User: The target is an HTH araC/xylS-type domain-containing protein from Leptolyngbyaceae.

Target sequence: MQSSLNHIHEALDADLKLADLAAIAGLSPFHLSHQFKQAMGVALYQYVLQQRVERAKQLLQQTNHAIVEIALLCGFNSHSHLSKQFRQATGTTPSAYRAIVQ

Starting nanobody: EVQLVESGGGLVQPGGSLRLSCTASGMPFIDLRMGWYRQAPGNQRELAATIAIFGTTKYADSVKGRFTISRDKNTVYLQMNSLKPEDTAVYYCHLILLTLRLRLDRYWGQGTQVTVSS

Modelled complex:
Amino acid sequence: MQSSLNHIHEALDADLKLADLAAIAGLSPFHLSHQFKQAMGVALYQYVLQQRVERAKQLLQQTNHAIVEIALLCGFNSHSHLSKQFRQATGTTPSAYRAIVQ
Amino acid sequence: EVQLVESGGGLVQPGGSLRLSCTASGMPFIDLRMGWYRQAPGNQRELAATIAIFGTTKYADSVKGRFTISRDKNTVYLQMNSLKPEDTAVYYCHLILLTLRLRLDRYWGQGTQVTVSS
Repeated sequence: MQSSLNHIHEALDADLKLADLAAIAGLSPFHLSHQFKQAMGVALYQYVLQQRVERAKQLLQQTNHAIVEIALLCGFNSHSHLSKQFRQATGTTPSAYRAIVQ
Repeated sequence: EVQLVESGGGLVQPGGSLRLSCTASGMPFIDLRMGWYRQAPGNQRELAATIAIFGTTKYADSVKGRFTISRDKNTVYLQMNSLKPEDTAVYYCHLILLTLRLRLDRYWGQGTQVTVSS
């Protein structure tokens, strides 16, 4: 049987729950949260935001994509969402950052 | 895009050993579970072994005690000892990852042939 499972590209939307991740990892939700924080130093959601910002920095340096496009590529909901999180993490805006690194 | 690069398959006599490896490239974010499924001709693809992000393993009963799965970062290894003719199959690397968009993506490798024959 061609596995129909390997053709199911499951993009679970923003409602993805910790329990779903925990089941895949073979852990309870509590144990996943605990082990993630121990391993990565921050909670899962904080880690996601950090990684989104790091990817945005790369795209700001390496491309001329519009800021709104970078936001979507990195998993932010909007230009405003990226700009808020980017400023919280870096102290500056995406456009100001791009002006410095390009 | 994420790509899985498999290696280590081949032809071996009964009782022999092989070591498969699979490396995920293309910037996977969080590799929640990686491992190997296998498919013999005429059969459905079935689990051989998987390992989760923090080390929990799962093995098919038919390989327990003979196969050992391990991982190092984004590479998973399958040590296959005491191989039998019934282990002959195409072995597919499988990855379940969490994306930066908080979505689950599943990827399959192209498969590597393992043949156990006199």

Expert: All structures and binding outcomes here are computational estimates, and none has been measured.

User: Numbering each chain sequentially, rate the binder replacements Arg33Gln and Arg103Thr: helps, hurts, or neutral?

Expert: Neutral, as predicted, so the starting design remains the parent. In CDR1, Gln33 keeps arginine's hydrogen bond to the backbone of target Ile24 and adds packing there. In CDR3, Thr103 gives up target Leu12 and only grazes Lys17. The binder shifts, and gains and losses seem to cancel.

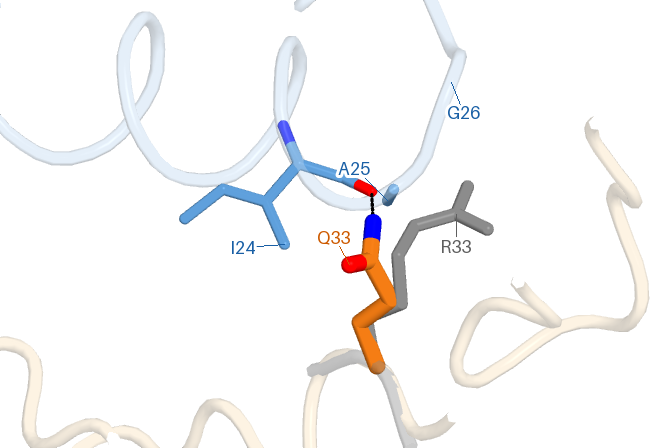
Arg33Gln near target Ile24 and Ala25, with the old side chain gray, the new orange and target residues blue. Dashes in these pictures mark polar contacts in a single prediction; a bond that most other predictions lack is treated as absent in the text.

User: Would Phe29Leu, Leu98Thr and Leu100Phe leave the nanobody binding any differently from the parent?

Expert: Yes, far more weakly by prediction, with no reliable pose. Phe29 has no stable contact to lose, but in CDR3, Leu98 rests on target Leu21 and Leu100 on Gln51 and Arg52. Small, polar threonine and a bulky ring may fit those helical surfaces poorly.

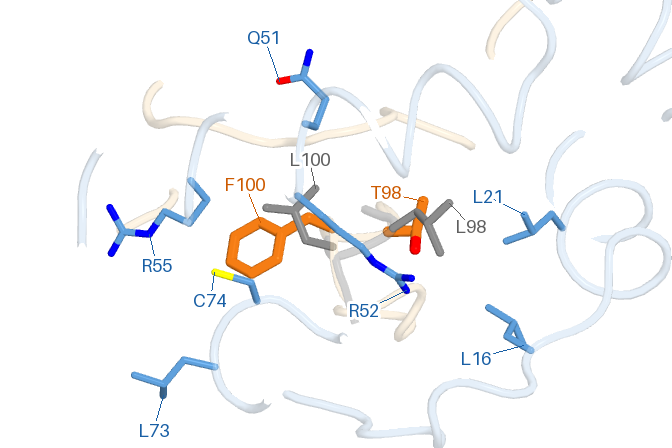
Leu98Thr and Leu100Phe near target Leu21, Gln51 and Arg52.

User: Do Ile30Gly and Arg101Tyr strengthen the binder's hold?

Expert: No, predicted binding gets much weaker, and no convincing complex forms. Glycine removes the CDR1 side chain lying against target Phe36 and Tyr47, while tyrosine displaces the arginine that hydrogen-bonds to the backbone of target Leu72. Either loss could be responsible.

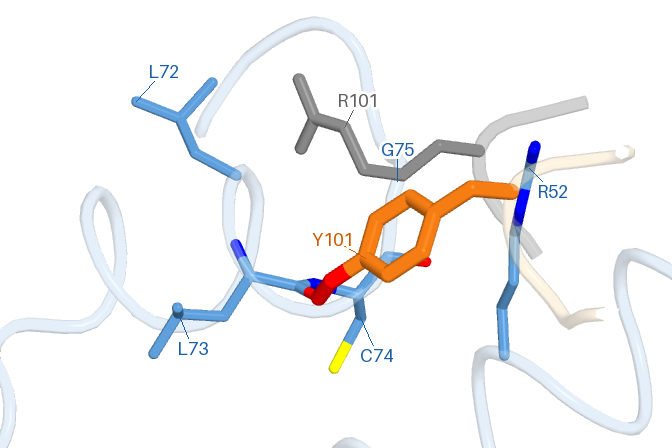
Arg101Tyr near target Leu72 and Gly75.

User: How do Phe29Leu and Arg33Gln rate together?

Expert: They are predicted to help, and this becomes the parent. Leu29 packs against target Gln51, where phenylalanine has no lasting contact, and Gln33 again both bonds to and packs on target Ile24. Binder Leu100 gains target Cys74 and binder Leu102 gains Lys17, though binder Leu104 loses Leu16. Leucine may fit the helix better than a rigid ring, but its contribution isn't isolated.

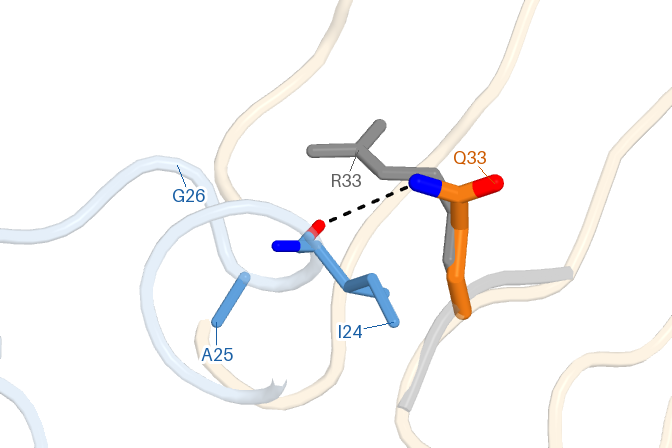
Arg33Gln beside target Ile24, Ala25 and Gly26.

User: Would Ile30Val and Leu102Trp make it bind any differently?

Expert: No, essentially no differently in the model, so the parent stays. In CDR3, Trp102 trades target Lys17 for a hydrogen bond to the Leu16 backbone and packing on Leu16, Leu21 and Leu44, keeping Tyr45 and Val48. The shorter Val30 retains target Tyr47 but loses Phe36, possibly offsetting that gain.

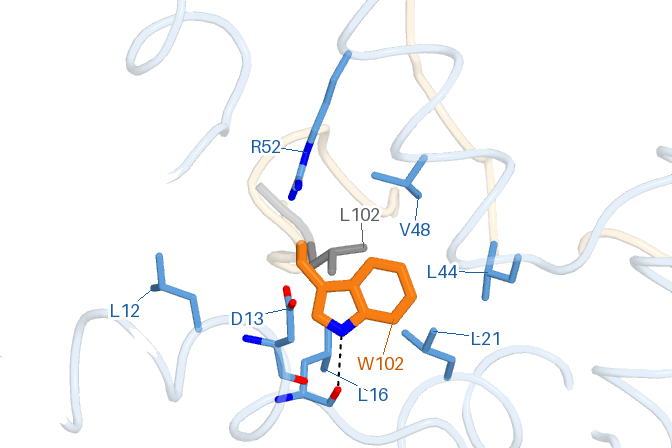
Leu102Trp among target Leu16, Leu21, Leu44 and Val48.

User: Do Leu29Ser, Leu98Tyr and Leu104Ala tighten its grip?

Expert: No, expected binding falls sharply, without a dependable pose. The three leucines cover target Gln51, Leu21 and Ile24, respectively. Serine and alanine offer much less nonpolar surface, and tyrosine may be too large beside Leu21.

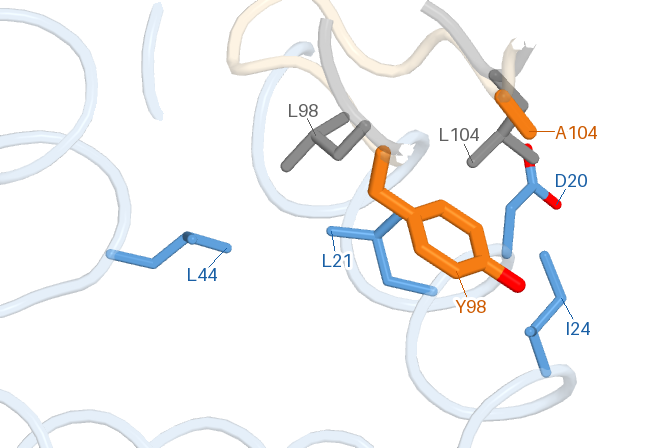
Leu98Tyr and Leu104Ala, laid onto the parent's pose, near target Leu21 and Ile24.

User: Rate Phe54Thr, Arg101Trp and Leu104Arg: helps, hurts, or neutral?

Expert: Hurts badly, by prediction, and the binder's placement becomes uncertain. In CDR2, Phe54 nestles among target Leu32, Gln35, Phe36 and Ala39, a space threonine is unlikely to fill. The step also removes the arginine bonded to target Leu72 and puts a charge where leucine meets nonpolar target Ile24.

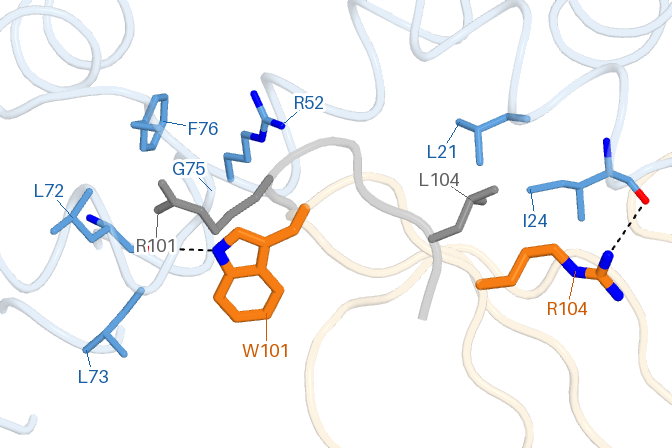
Arg101Trp and Leu104Arg near target Leu72 and Ile24.

User: Would Ala52Ser and Arg101Ile change how it binds?

Expert: Yes, it is expected to bind far more weakly, with no settled pose. Serine adds a hydroxyl at CDR2's small nonpolar contact with target Ala25. Isoleucine's side chain cannot hydrogen-bond to the backbone of target Leu72 as arginine's can.

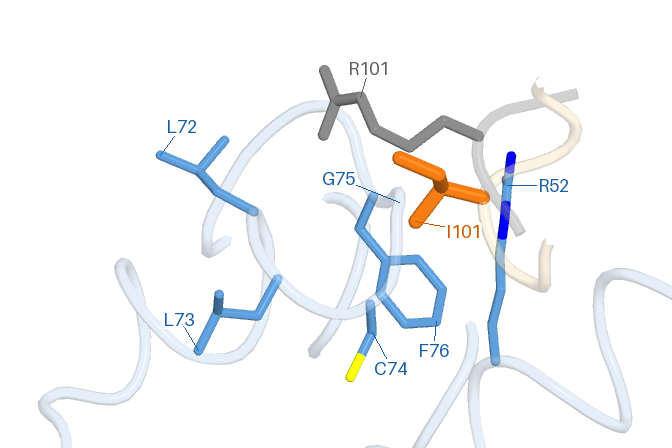
Arg101Ile, laid onto the parent's pose, near target Leu72 and Gly75.

User: Do Gln33Asn, Thr56Ile and Arg103Ser strengthen binding?

Expert: No, computed binding gets much weaker. Asn33 preserves both interactions with target Ile24, and Ser103 makes no stable contact but removes a positive charge near target Lys17. In CDR2, Ile56 swaps threonine's hydrogen bond to the target's Ala25 backbone for packing on Gly26 and Leu27. That bond may matter, though the contacts hardly explain so large a drop.

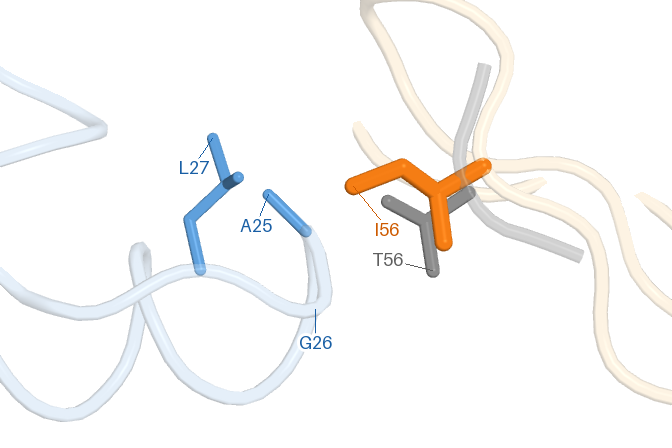
Thr56Ile beside target Ala25, Gly26 and Leu27.

User: What is the rating for Leu32Asn with Arg101Glu?

Expert: The pair is predicted to hurt greatly, leaving no trustworthy pose. Polar asparagine replaces a CDR1 leucine lying on target Leu21 and Ile24. Glutamate reverses the charge at binder position 101 and cannot normally donate a hydrogen bond to the backbone of target Leu72.

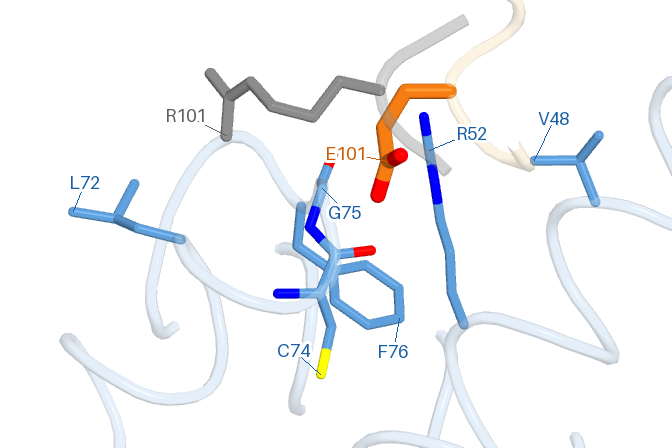
Arg101Glu, laid onto the parent's pose, near target Arg52 and Leu72.

User: Would Leu97Val, Leu102Trp and Asp105Arg leave it binding any differently?

Expert: Yes, more strongly in the prediction, and all three carry forward. Trp102 leaves target Lys17 and Tyr45, hydrogen-bonds to the Leu16 backbone and spreads over Leu16, Leu21, Leu44 and Val48. As the pose shifts, binder Leu104 regains target Leu16, and binder Arg103 no longer sits by positively charged Lys17.

Tryptophan plausibly suits this hydrophobic patch, now with binder Ile30 intact. Still, binder positions 97 and 105, which make no steady contact before or after, could contribute by shaping CDR3.

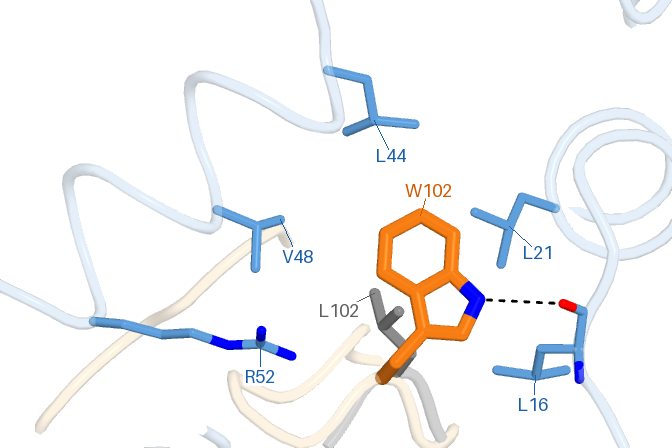
Leu102Trp, with the old binder laid onto the new pose, among target Leu16, Leu21, Leu44 and Val48.

User: Do Trp102Val and Arg106His improve its hold?

Expert: No, modelled binding gets weaker. Val102 loses tryptophan's hydrogen bond and broad packing, merely brushing target Leu12, Val48 and Arg52. His106 loses only a faint contact with target His7, so the underfilled patch is the likelier cause.

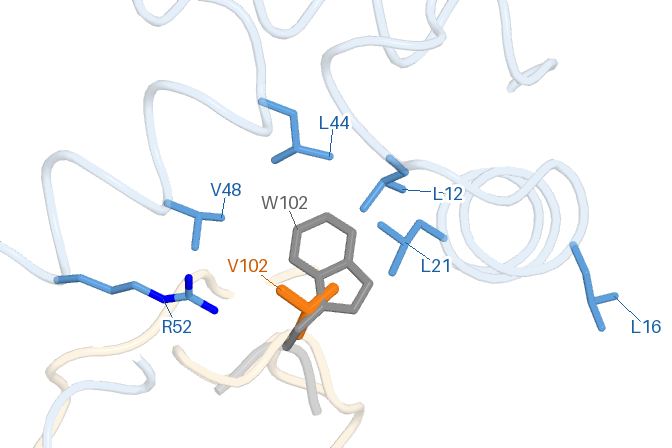
Trp102Val near target Leu12, Leu16, Val48 and Arg52.

User: Rate Met27Asp and Phe54Leu: helps, hurts, or neutral?

Expert: Hurts considerably, according to the prediction, even though Asp27 in CDR1 gains a salt bridge with target Arg55. Leu54 keeps target Phe36 and Ala39 but exchanges Leu32 and Gln35 for Leu27 and Met40. The binder moves, its Ile30 leaving target Phe36 and its Gln33 losing the bond to Ile24. Apparently the new contacts don't repay that rearrangement.

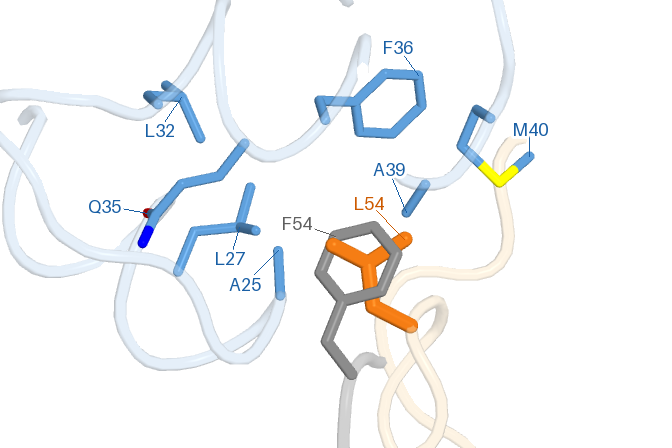
Phe54Leu among target Leu27, Phe36, Ala39 and Met40.

User: Would Phe54Trp, Trp102Tyr and Arg106Asn make any difference to binding?

Expert: Yes, it is predicted to bind more weakly. Trp54 reaches target Leu18 and Leu21 but loses Ala39. Tyr102 keeps target Val48 and turns to Ala14 and Lys17, abandoning Leu16, Leu21 and Leu44, while Asn106 has no lasting contact. The pose shifts, again costing the Ile30 contact with target Phe36 and the Gln33 hydrogen bond. Aromatic rings seem not to be interchangeable here.

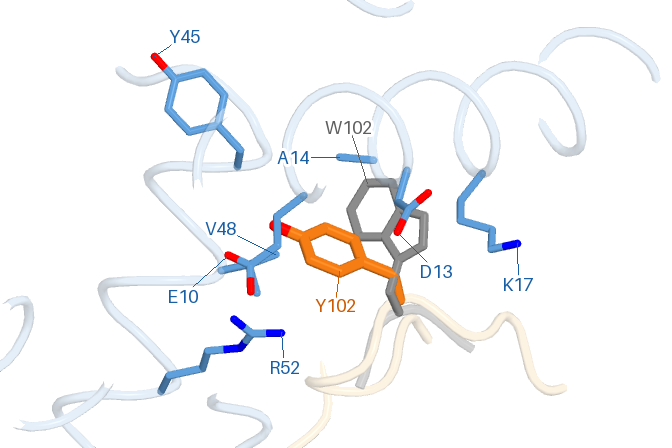
Trp102Tyr near target Ala14, Lys17 and Val48.

User: Do Ile30Trp, Phe54Thr and Leu104Tyr strengthen the interaction?

Expert: No, predicted binding is far weaker, with no credible pose. Threonine again removes the ring from its helical pocket. Larger aromatics may also crowd the spots where Ile30 meets target Phe36 and Tyr47, and where Leu104 meets target Leu16 and Ile24.

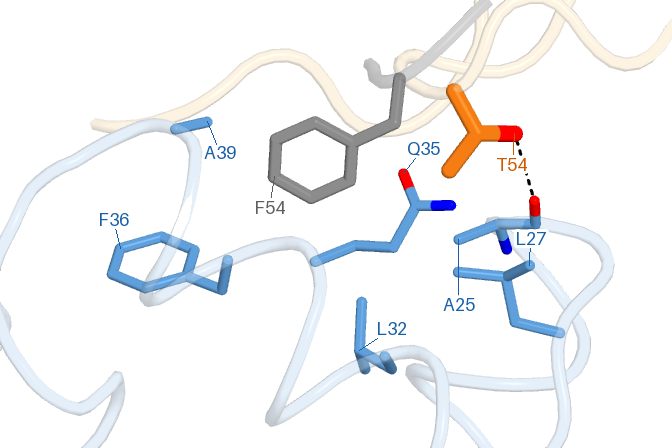
Phe54Thr among target Leu32, Gln35, Phe36 and Ala39.

User: How do Pro28Ile and Thr57Ile rate?

Expert: They help in the model, giving a new parent. Neither position, in CDR1 and CDR2 respectively, steadily touches the target before or after. Their neighbors gain instead: Leu29 packs on target Tyr47, Phe54 adds target Leu27, and Thr56 hydrogen-bonds to the target's Ala25 backbone. The loops may settle more favorably, but no direct contact explains the gain.

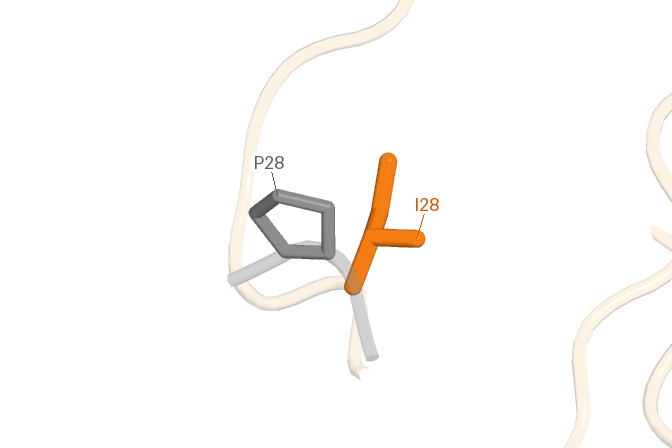
Pro28Ile, with no target residue near enough to draw.

User: Would Leu100Arg and Arg101Asn leave it binding differently from this parent?

Expert: Yes, much more weakly by computation. Arg100 keeps leucine's packing on target Gln51, Arg52 and Arg55 and the backbone hydrogen bond to Arg52, but brings a positive charge close to Arg55. The shorter Asn101 bonds to the backbone of target Gly75 instead of Leu72. Repulsion, lost reach or both could account for the drop.

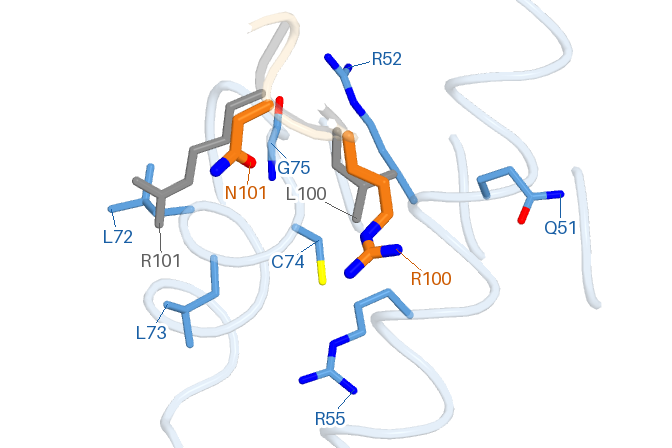
Leu100Arg and Arg101Asn near target Arg52, Arg55, Leu72 and Gly75.

User: Do Met27Gln and Phe54Ile strengthen its hold?

Expert: No, expected binding gets far weaker, and the pose is unresolved. In this parent, Met27 lies against target Arg55, and glutamine makes that spot more polar. Branched isoleucine probably cannot match phenylalanine's flat span across target Leu27, Leu32, Gln35, Phe36 and Ala39.

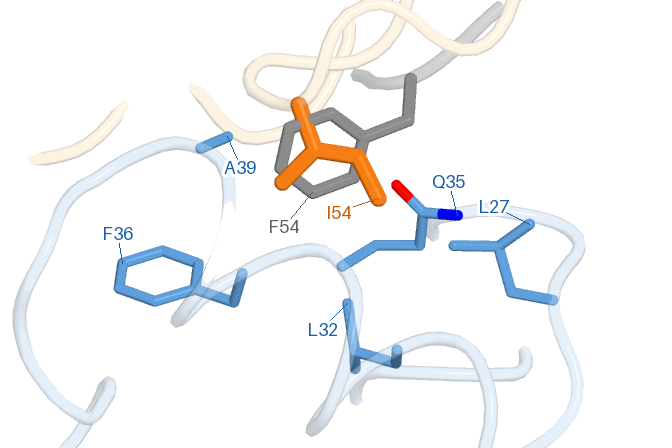
Phe54Ile among target Leu27, Leu32, Gln35, Phe36 and Ala39.

User: Which design comes out best, and what does this target want from a binder?

Expert: The best carries Pro28Ile, Phe29Leu, Arg33Gln, Thr57Ile, Leu97Val, Leu102Trp and Asp105Arg. It is predicted to bind far better than the start, with a confidently modelled interface.

Final nanobody: EVQLVESGGGLVQPGGSLRLSCTASGMILIDLQMGWYRQAPGNQRELAATIAIFGTIKYADSVKGRFTISRDKNTVYLQMNSLKPEDTAVYYCHLIVLTLRWRLRRYWGQGTQVTVSS

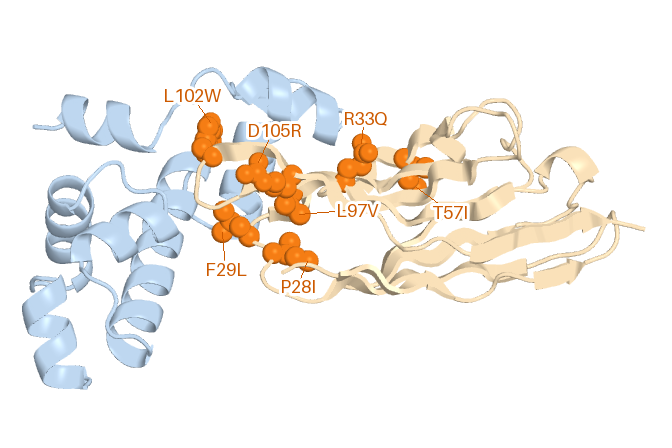
The final complex, with the target pale blue, the binder pale orange and side chains that differ from the start as orange spheres.

The predictions favor well-fitted hydrophobic side chains on the target's helices. Binder Phe54 fills the pocket around target Leu32, Phe36 and Ala39, and binder Trp102 covers target Leu16, Leu21, Leu44 and Val48. Binder Leu29 and Ile30 suit the surface around target Tyr47. Binder Leu32, Ile96, Leu98 and Leu104 cover target Leu21 and Ile24, while binder Met27 and Leu100 lie against target Arg55.

They also favor hydrogen-bond donors that reach the target's backbone: binder Gln33 to Ile24, Thr56 to Ala25, Arg101 to Leu72 and Trp102 to Leu16.

Every variant replacing binder Phe54 or Arg101 fares worse in the predictions, though always alongside other replacements. With that same caveat, the predictions argue against shrinking Trp102, putting small polar residues or bulky rings in place of the other contacting leucines, and adding positive charge beside target Arg55.